Mutating a minibinder against the hydrolase BaeB

An arginine set in a surface loop, with an aspartate two positions along, marks this otherwise aromatic-rich site on BaeB, a putative zinc-dependent hydrolase of polyketide biosynthesis from Eubacteriales. The binder is a helical protein of 82 residues. All structures and binding effects here are computed, and none is measured.

The target, possibly one domain of the full protein: MQIKRIPAGVYATNCYILMDEGTKEAAVIDPGGEADNLIKAAKDMGAKVKYILLTHGHADHTGAAVQLKKEFTAPIYINEQDYKLINNGEFMYGDIVESVDKYINEGDTFILGSMQIKCILTPGHTPGGVCFIVNDKVFTGDTLFAGSIGRTDLAGGDFETIIKSIKEKLMELPDHMRVLPGHGLESNIGREKMYNPFL

The starting binder: MARKIIRLLLRVAKQDENKKDKQILLNLTQMFSYAIMFGESPEEFKEEFKEYMKKKGYDPKDFREIIENFLKKLKEELKKEQ

Here is the predicted structure of the unmutated complex.
Amino acid sequence: MQIKRIPAGVYATNCYILMDEGTKEAAVIDPGGEADNLIKAAKDMGAKVKYILLTHGHADHTGAAVQLKKEFTAPIYINEQDYKLINNGEFMYGDIVESVDKYINEGDTFILGSMQIKCILTPGHTPGGVCFIVNDKVFTGDTLFAGSIGRTDLAGGDFETIIKSIKEKLMELPDHMRVLPGHGLESNIGREKMYNPFL
Amino acid sequence: MARKIIRLLLRVAKQDENKKDKQILLNLTQMFSYAIMFGESPEEFKEEFKEYMKKKGYDPKDFREIIENFLKKLKEELKKEQ
């Protein structure tokens, strides 16, 4: 498995390109902006982009999704609750209402050659927030950060909900699992369990 | 160091019996944690918090009272840790 982390846009949103090295099948997680740069990076890897996966519906995680869909002819996936907020034009949410292809839910899987991406629901930052699990890695979007958690003051956010999601869905993962967040540096479950002040 | 401060802020915020004030203080603590994570200046943090309070429709007088009470409780918790 090859992973490329590409911070993009004003908030340095971590876009992740995951590729199965054998098949070159790839997923793009949270293409937040700078679409030409993301497209170049995917092509330089030799990636056959099969999925565009959104952890949640905020604008800084969705901003290049339509351009990548057009370039790679790859479907865009998001949870329906966040699609509703996008469709309503909610502040800080993206503008991809006409381009979302499929909804994702708890337990959905996405195949990249020999690898399987699994979706888990982690509401709280947004009502449709999700994480993606692949091997020893969890892509947490804006649910869990190194030393912090997602803000809950925007539309659809709830503090008690995000704490419940993290404790019940993420802290139950093995301690060695790597945390690949939507912003900032990588961590692991064990470190966040021990040191994250919100937990 | 920031971890210890955030834990203290959360502990004090959770003690507030007024549910509305508690929610404000929890949001303030999250915004502070974000400011640390993104390297925001004190001025940037102050402006972001002012916008939050404005959007929630809180009176500046009520905001001052909430913060003054929070700081009083924080000082009391700091004495216990000494």

Each variant changes one binder residue and is compared with the best design so far, initially the starting binder.

In helix 1, the binder's R7 hydrogen-bonds to the backbone of the target's M194 and Y195 and rests against P197. Is R7->Q a favourable change for binding?

Result: It is predicted to be neutral, and R7 stays. Glutamine keeps the P197 contact but loses the hydrogen bonds, which suggests that they contribute little.

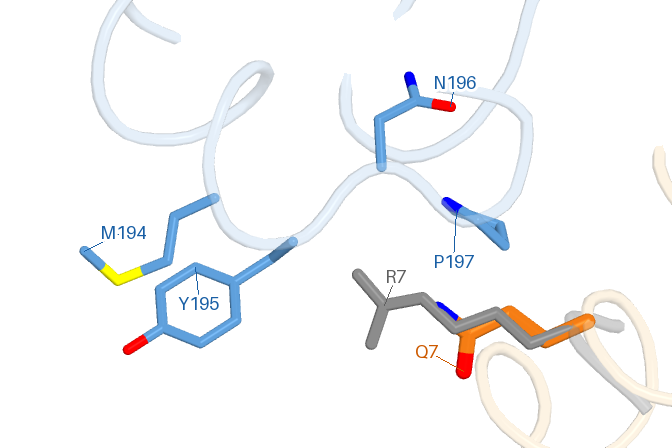
R7->Q near the target's M194, Y195 and P197, with the old side chain gray, the new one orange and target residues blue. In every panel, a dashed line is a polar contact in that particular model; the discussion ignores those that don't recur across predictions.

T29, in helix 2, only grazes the target's F198. With T29->F, would the binder hold on more firmly?

Result: No, less firmly in the prediction, so T29 stays. The variant cannot be placed on the target with confidence. There may be too little room for a ring here.

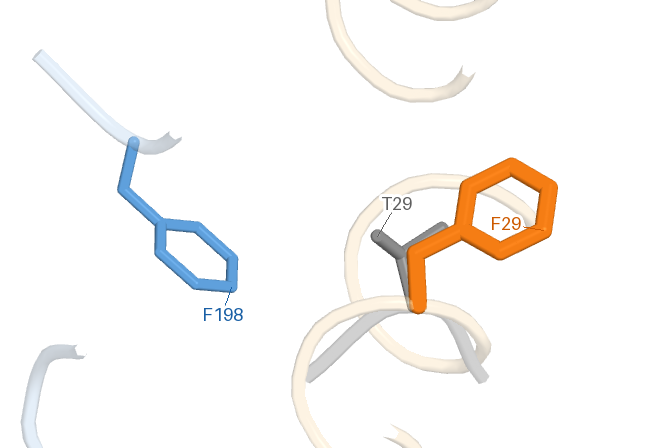
T29->F beside the target's F198.

S33, a turn further along helix 2, hydrogen-bonds to the target's S148 and lies against F198. Does S33->F strengthen binding?

Result: No, predicted binding weakens, and serine is kept. The binding geometry becomes uncertain. Phenylalanine cannot make the hydrogen bond, and it is probably too bulky for so close an approach.

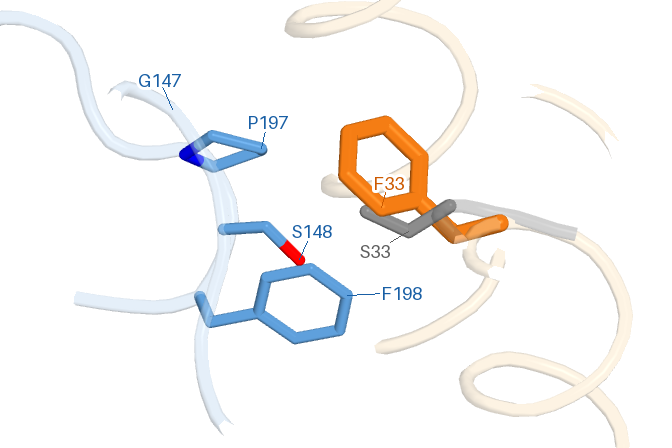
S33->F with the target's G147, S148, P197 and F198.

M31, also in helix 2, makes no lasting contact with the target. Is M31->I favourable?

Result: Yes, it is predicted to be favourable, and this variant becomes the best design so far. Isoleucine brushes the target's R151 and D153, while the binder's Q30 gains contact with R151 and a hydrogen bond to the T152 backbone. The benefit may be indirect, with the less flexible, branched side chain settling the helix against this loop.

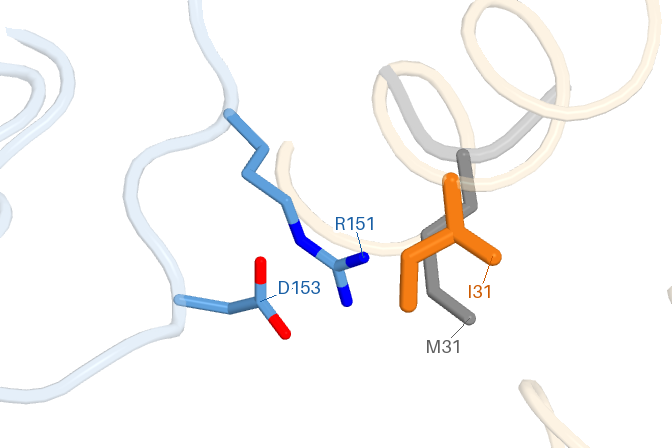
M31->I near the target's R151 and D153.

Y34, in helix 2, lies against the target's F145, G150 and R151 and hydrogen-bonds to the R151 backbone. Had the binder carried Y34->W, would it grip more firmly?

Result: No, the modelled grip is about the same, and Y34 stays. Tryptophan keeps F145 and R151 and reaches H183, but gives up G150 and the hydrogen bond. The gain and losses seem to cancel.

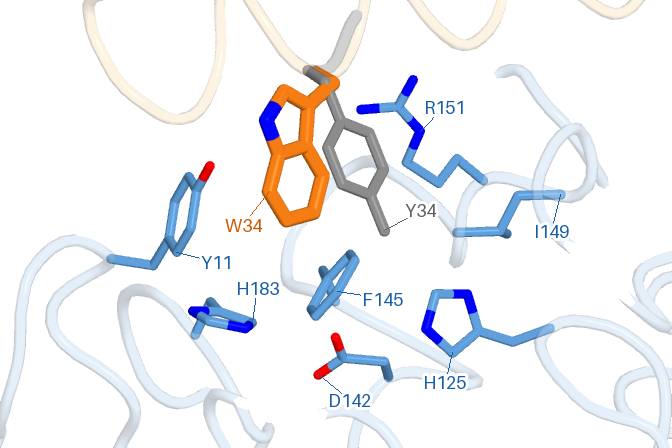
Y34->W among target residues including F145, R151 and H183.

M37, in helix 2, leans on the ring of the target's F145. Does M37->L strengthen binding?

Result: No, computed binding gets weaker, so methionine remains. Leucine still touches F145, and the contacts alone do not explain the loss. The longer, more flexible methionine may fit the ring better.

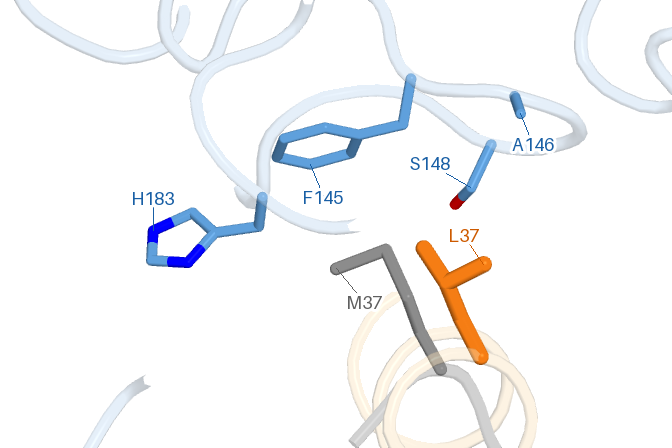
M37->L with the target's F145, A146, S148 and H183.

Back in helix 1, L10 sits against the target's F198. Would L10->Y count as a favourable change?

Result: The prediction is neither favourable nor harmful, and L10 stays. Tyrosine touches the target's F159 as well as F198. This aromatic patch apparently accepts a larger side chain without rewarding it.

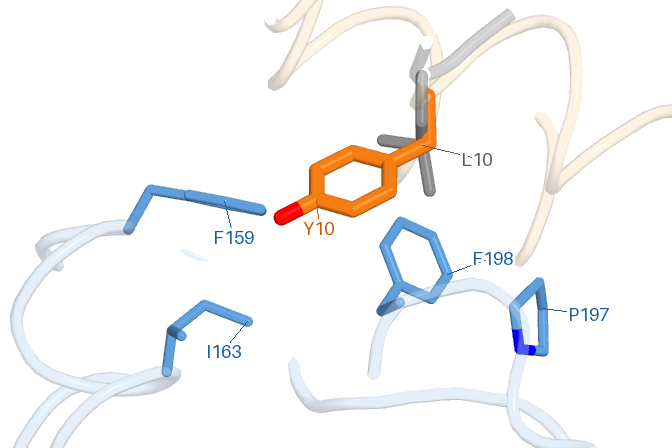
L10->Y with the target's F159, I163, P197 and F198.

N27, in helix 2, is in contact with the target's D153. Given N27->S, would the binder hold the target more firmly?

Result: No, it is expected to hold less firmly, and N27 is retained. No reliable bound arrangement emerges. Serine may be too short to reach the loop as asparagine does.

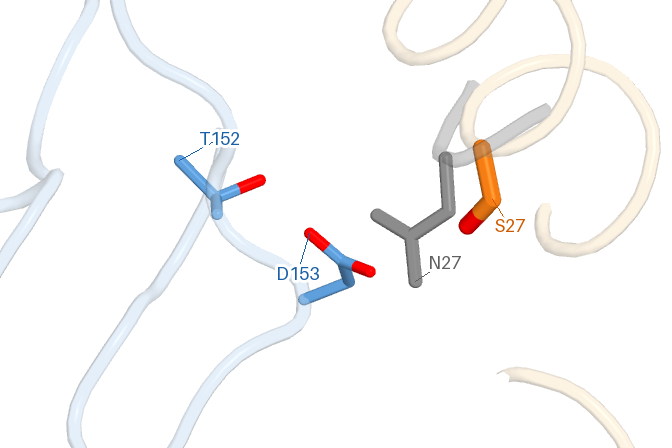
N27->S near the target's T152 and D153.

The binder's L10 still presents its nonpolar side chain to the target's F198. Does L10->S strengthen binding?

Result: No, predicted binding gets much weaker, and leucine stays. The variant's position on the target is uncertain. Since tyrosine is tolerated, the likely problem is that small, polar serine leaves the aromatic surface uncovered.

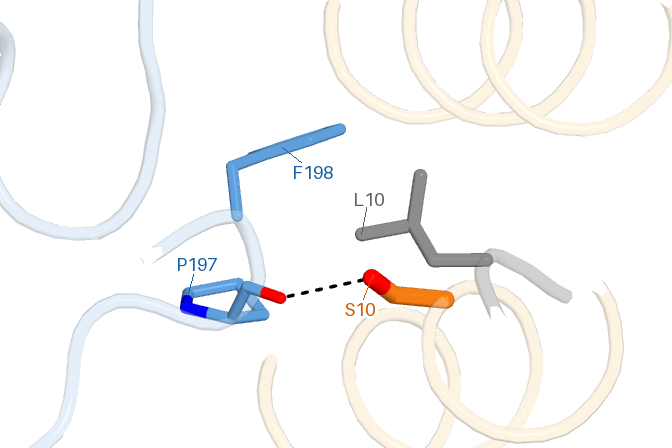
L10->S near the target's P197 and F198.

Q30, in helix 2, hydrogen-bonds to the backbone of the target's G150 and T152 and to the T152 side chain, and it touches R151, F159 and F198. Is Q30->T favourable for binding?

Result: Yes, strongly so in the prediction, and the best design so far now carries Q30->T/M31->I. Threonine keeps only the bond to the T152 backbone and the contacts with R151 and F159. Elsewhere, however, the binder's L10 reaches F159, N27 hydrogen-bonds to T152, and I31 settles against D153. The shorter side chain plausibly lets the whole surface sit closer, outweighing its own lost contacts.

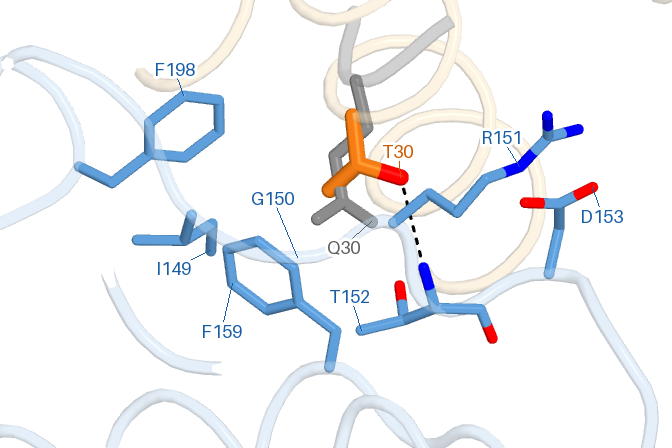
Q30->T with the target's I149 to D153, F159 and F198.

D16 lies in a binder loop and has no consistent contact with the target. Would D16->E give a firmer hold?

Result: No, the computed hold is about as firm as before, and D16 stays. Glutamate does not engage the target either, so lengthening the side chain while keeping its charge probably leaves the interface undisturbed.

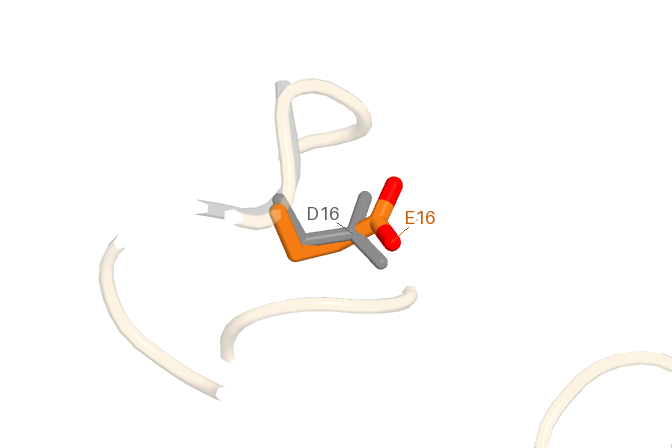
D16->E, with no target residue close enough to be drawn.

The binder's L10 now touches both F159 and F198 of the target. Does L10->N strengthen binding?

Result: No, modelled binding is far weaker, and L10 is kept. The complex cannot be modelled with confidence. Asparagine is close to leucine in size but polar, so together with serine and tyrosine it points to a need for a substantial nonpolar surface.

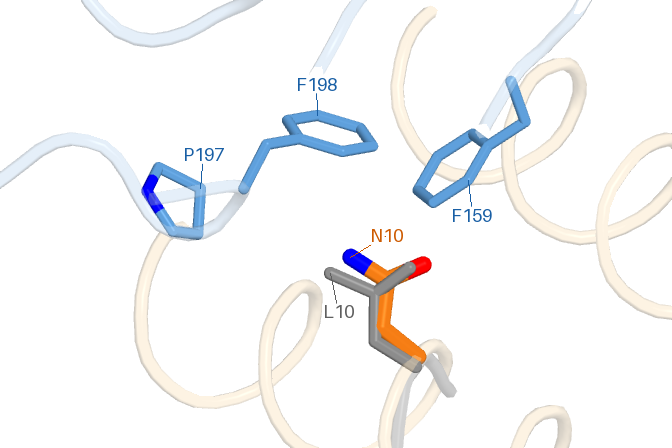
L10->N, laid onto the earlier design's pose, with the target's F159, P197 and F198.

In helix 3, E48 forms a salt bridge with the target's R151. Is E48->R a favourable change?

Result: No, it is predicted to be very unfavourable, and glutamate stays. The new arginine puts a positive charge close to R151. Trading attraction for repulsion is the likely cause.

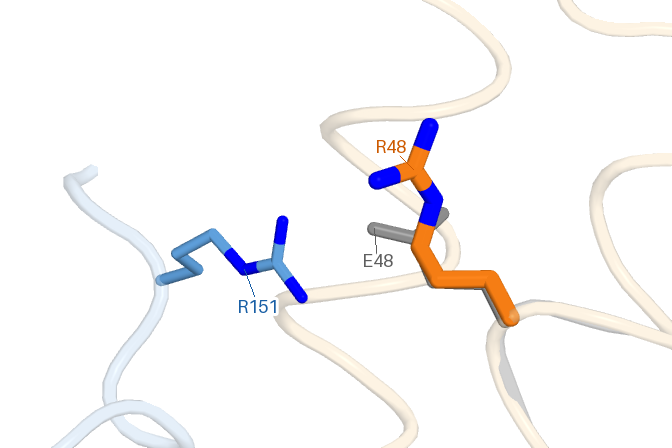
E48->R beside the target's R151.

K55, further along helix 3, makes only glancing contact with the target's F91. With K55->R, would the binder attach more firmly?

Result: Yes, more firmly in the prediction, and the mutation joins the best design so far. Arginine lies against F91, forms a salt bridge with the target's D153 and hydrogen-bonds to its backbone. It also comes near the positive R151, but the new interactions of its longer, flat-ended side chain appear to outweigh that repulsion.

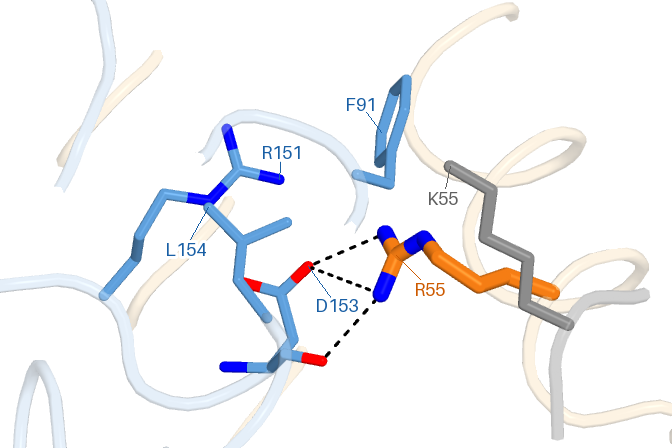
K55->R with the target's F91, R151, D153 and L154.

The binder's R7 now hydrogen-bonds to the backbone of the target's Y195 and still touches P197. Does R7->K strengthen binding?

Result: No, predicted binding stays about the same, and R7 remains. Like glutamine, lysine keeps P197 and loses the hydrogen bonding. Neither that bonding nor the positive charge seems essential here.

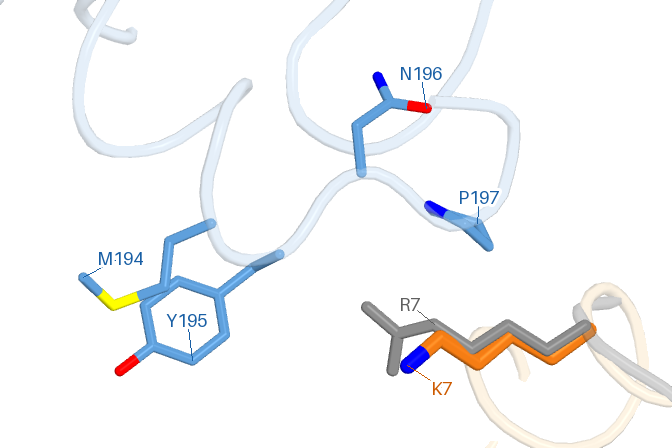
R7->K with the target's M194, Y195, N196 and P197.

The best design overall carries Q30->T/M31->I/K55->R. It is predicted to bind far better than the starting binder, and its interface is modelled with confidence.

Its sequence: MARKIIRLLLRVAKQDENKKDKQILLNLTTIFSYAIMFGESPEEFKEEFKEYMKRKGYDPKDFREIIENFLKKLKEELKKEQ

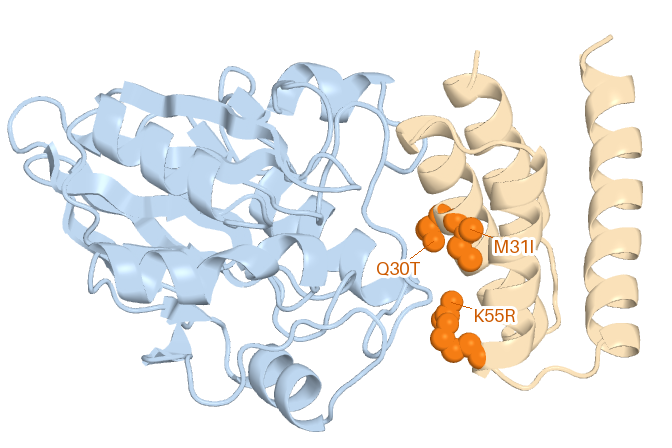
The whole final complex, with the target pale blue, the binder pale orange and the side chains that differ from the start as orange spheres.

The predictions favour a binder that fits closely along the target's loop from S148 to D153. In binder helix 2, that means a compact threonine at 30 bonding to the T152 backbone, isoleucine at 31 against D153, and asparagine rather than serine at 27. Helix 3 should complement the loop's charges, with glutamate at 48 for R151 and arginine at 55 for D153 and F91.

On the target's aromatic surfaces, the predictions favour a sizeable, largely nonpolar side chain at binder position 10 to cover F159 and F198, and methionine over leucine at 37 against F145. Tyrosine and tryptophan serve about equally at 34, and positions 7 and 16 tolerate the changes tried. The things to avoid are a bulky ring at 29 or 33, where small hydroxyl-bearing residues fare better, a short polar side chain at 10, and a positive charge at 48 facing R151.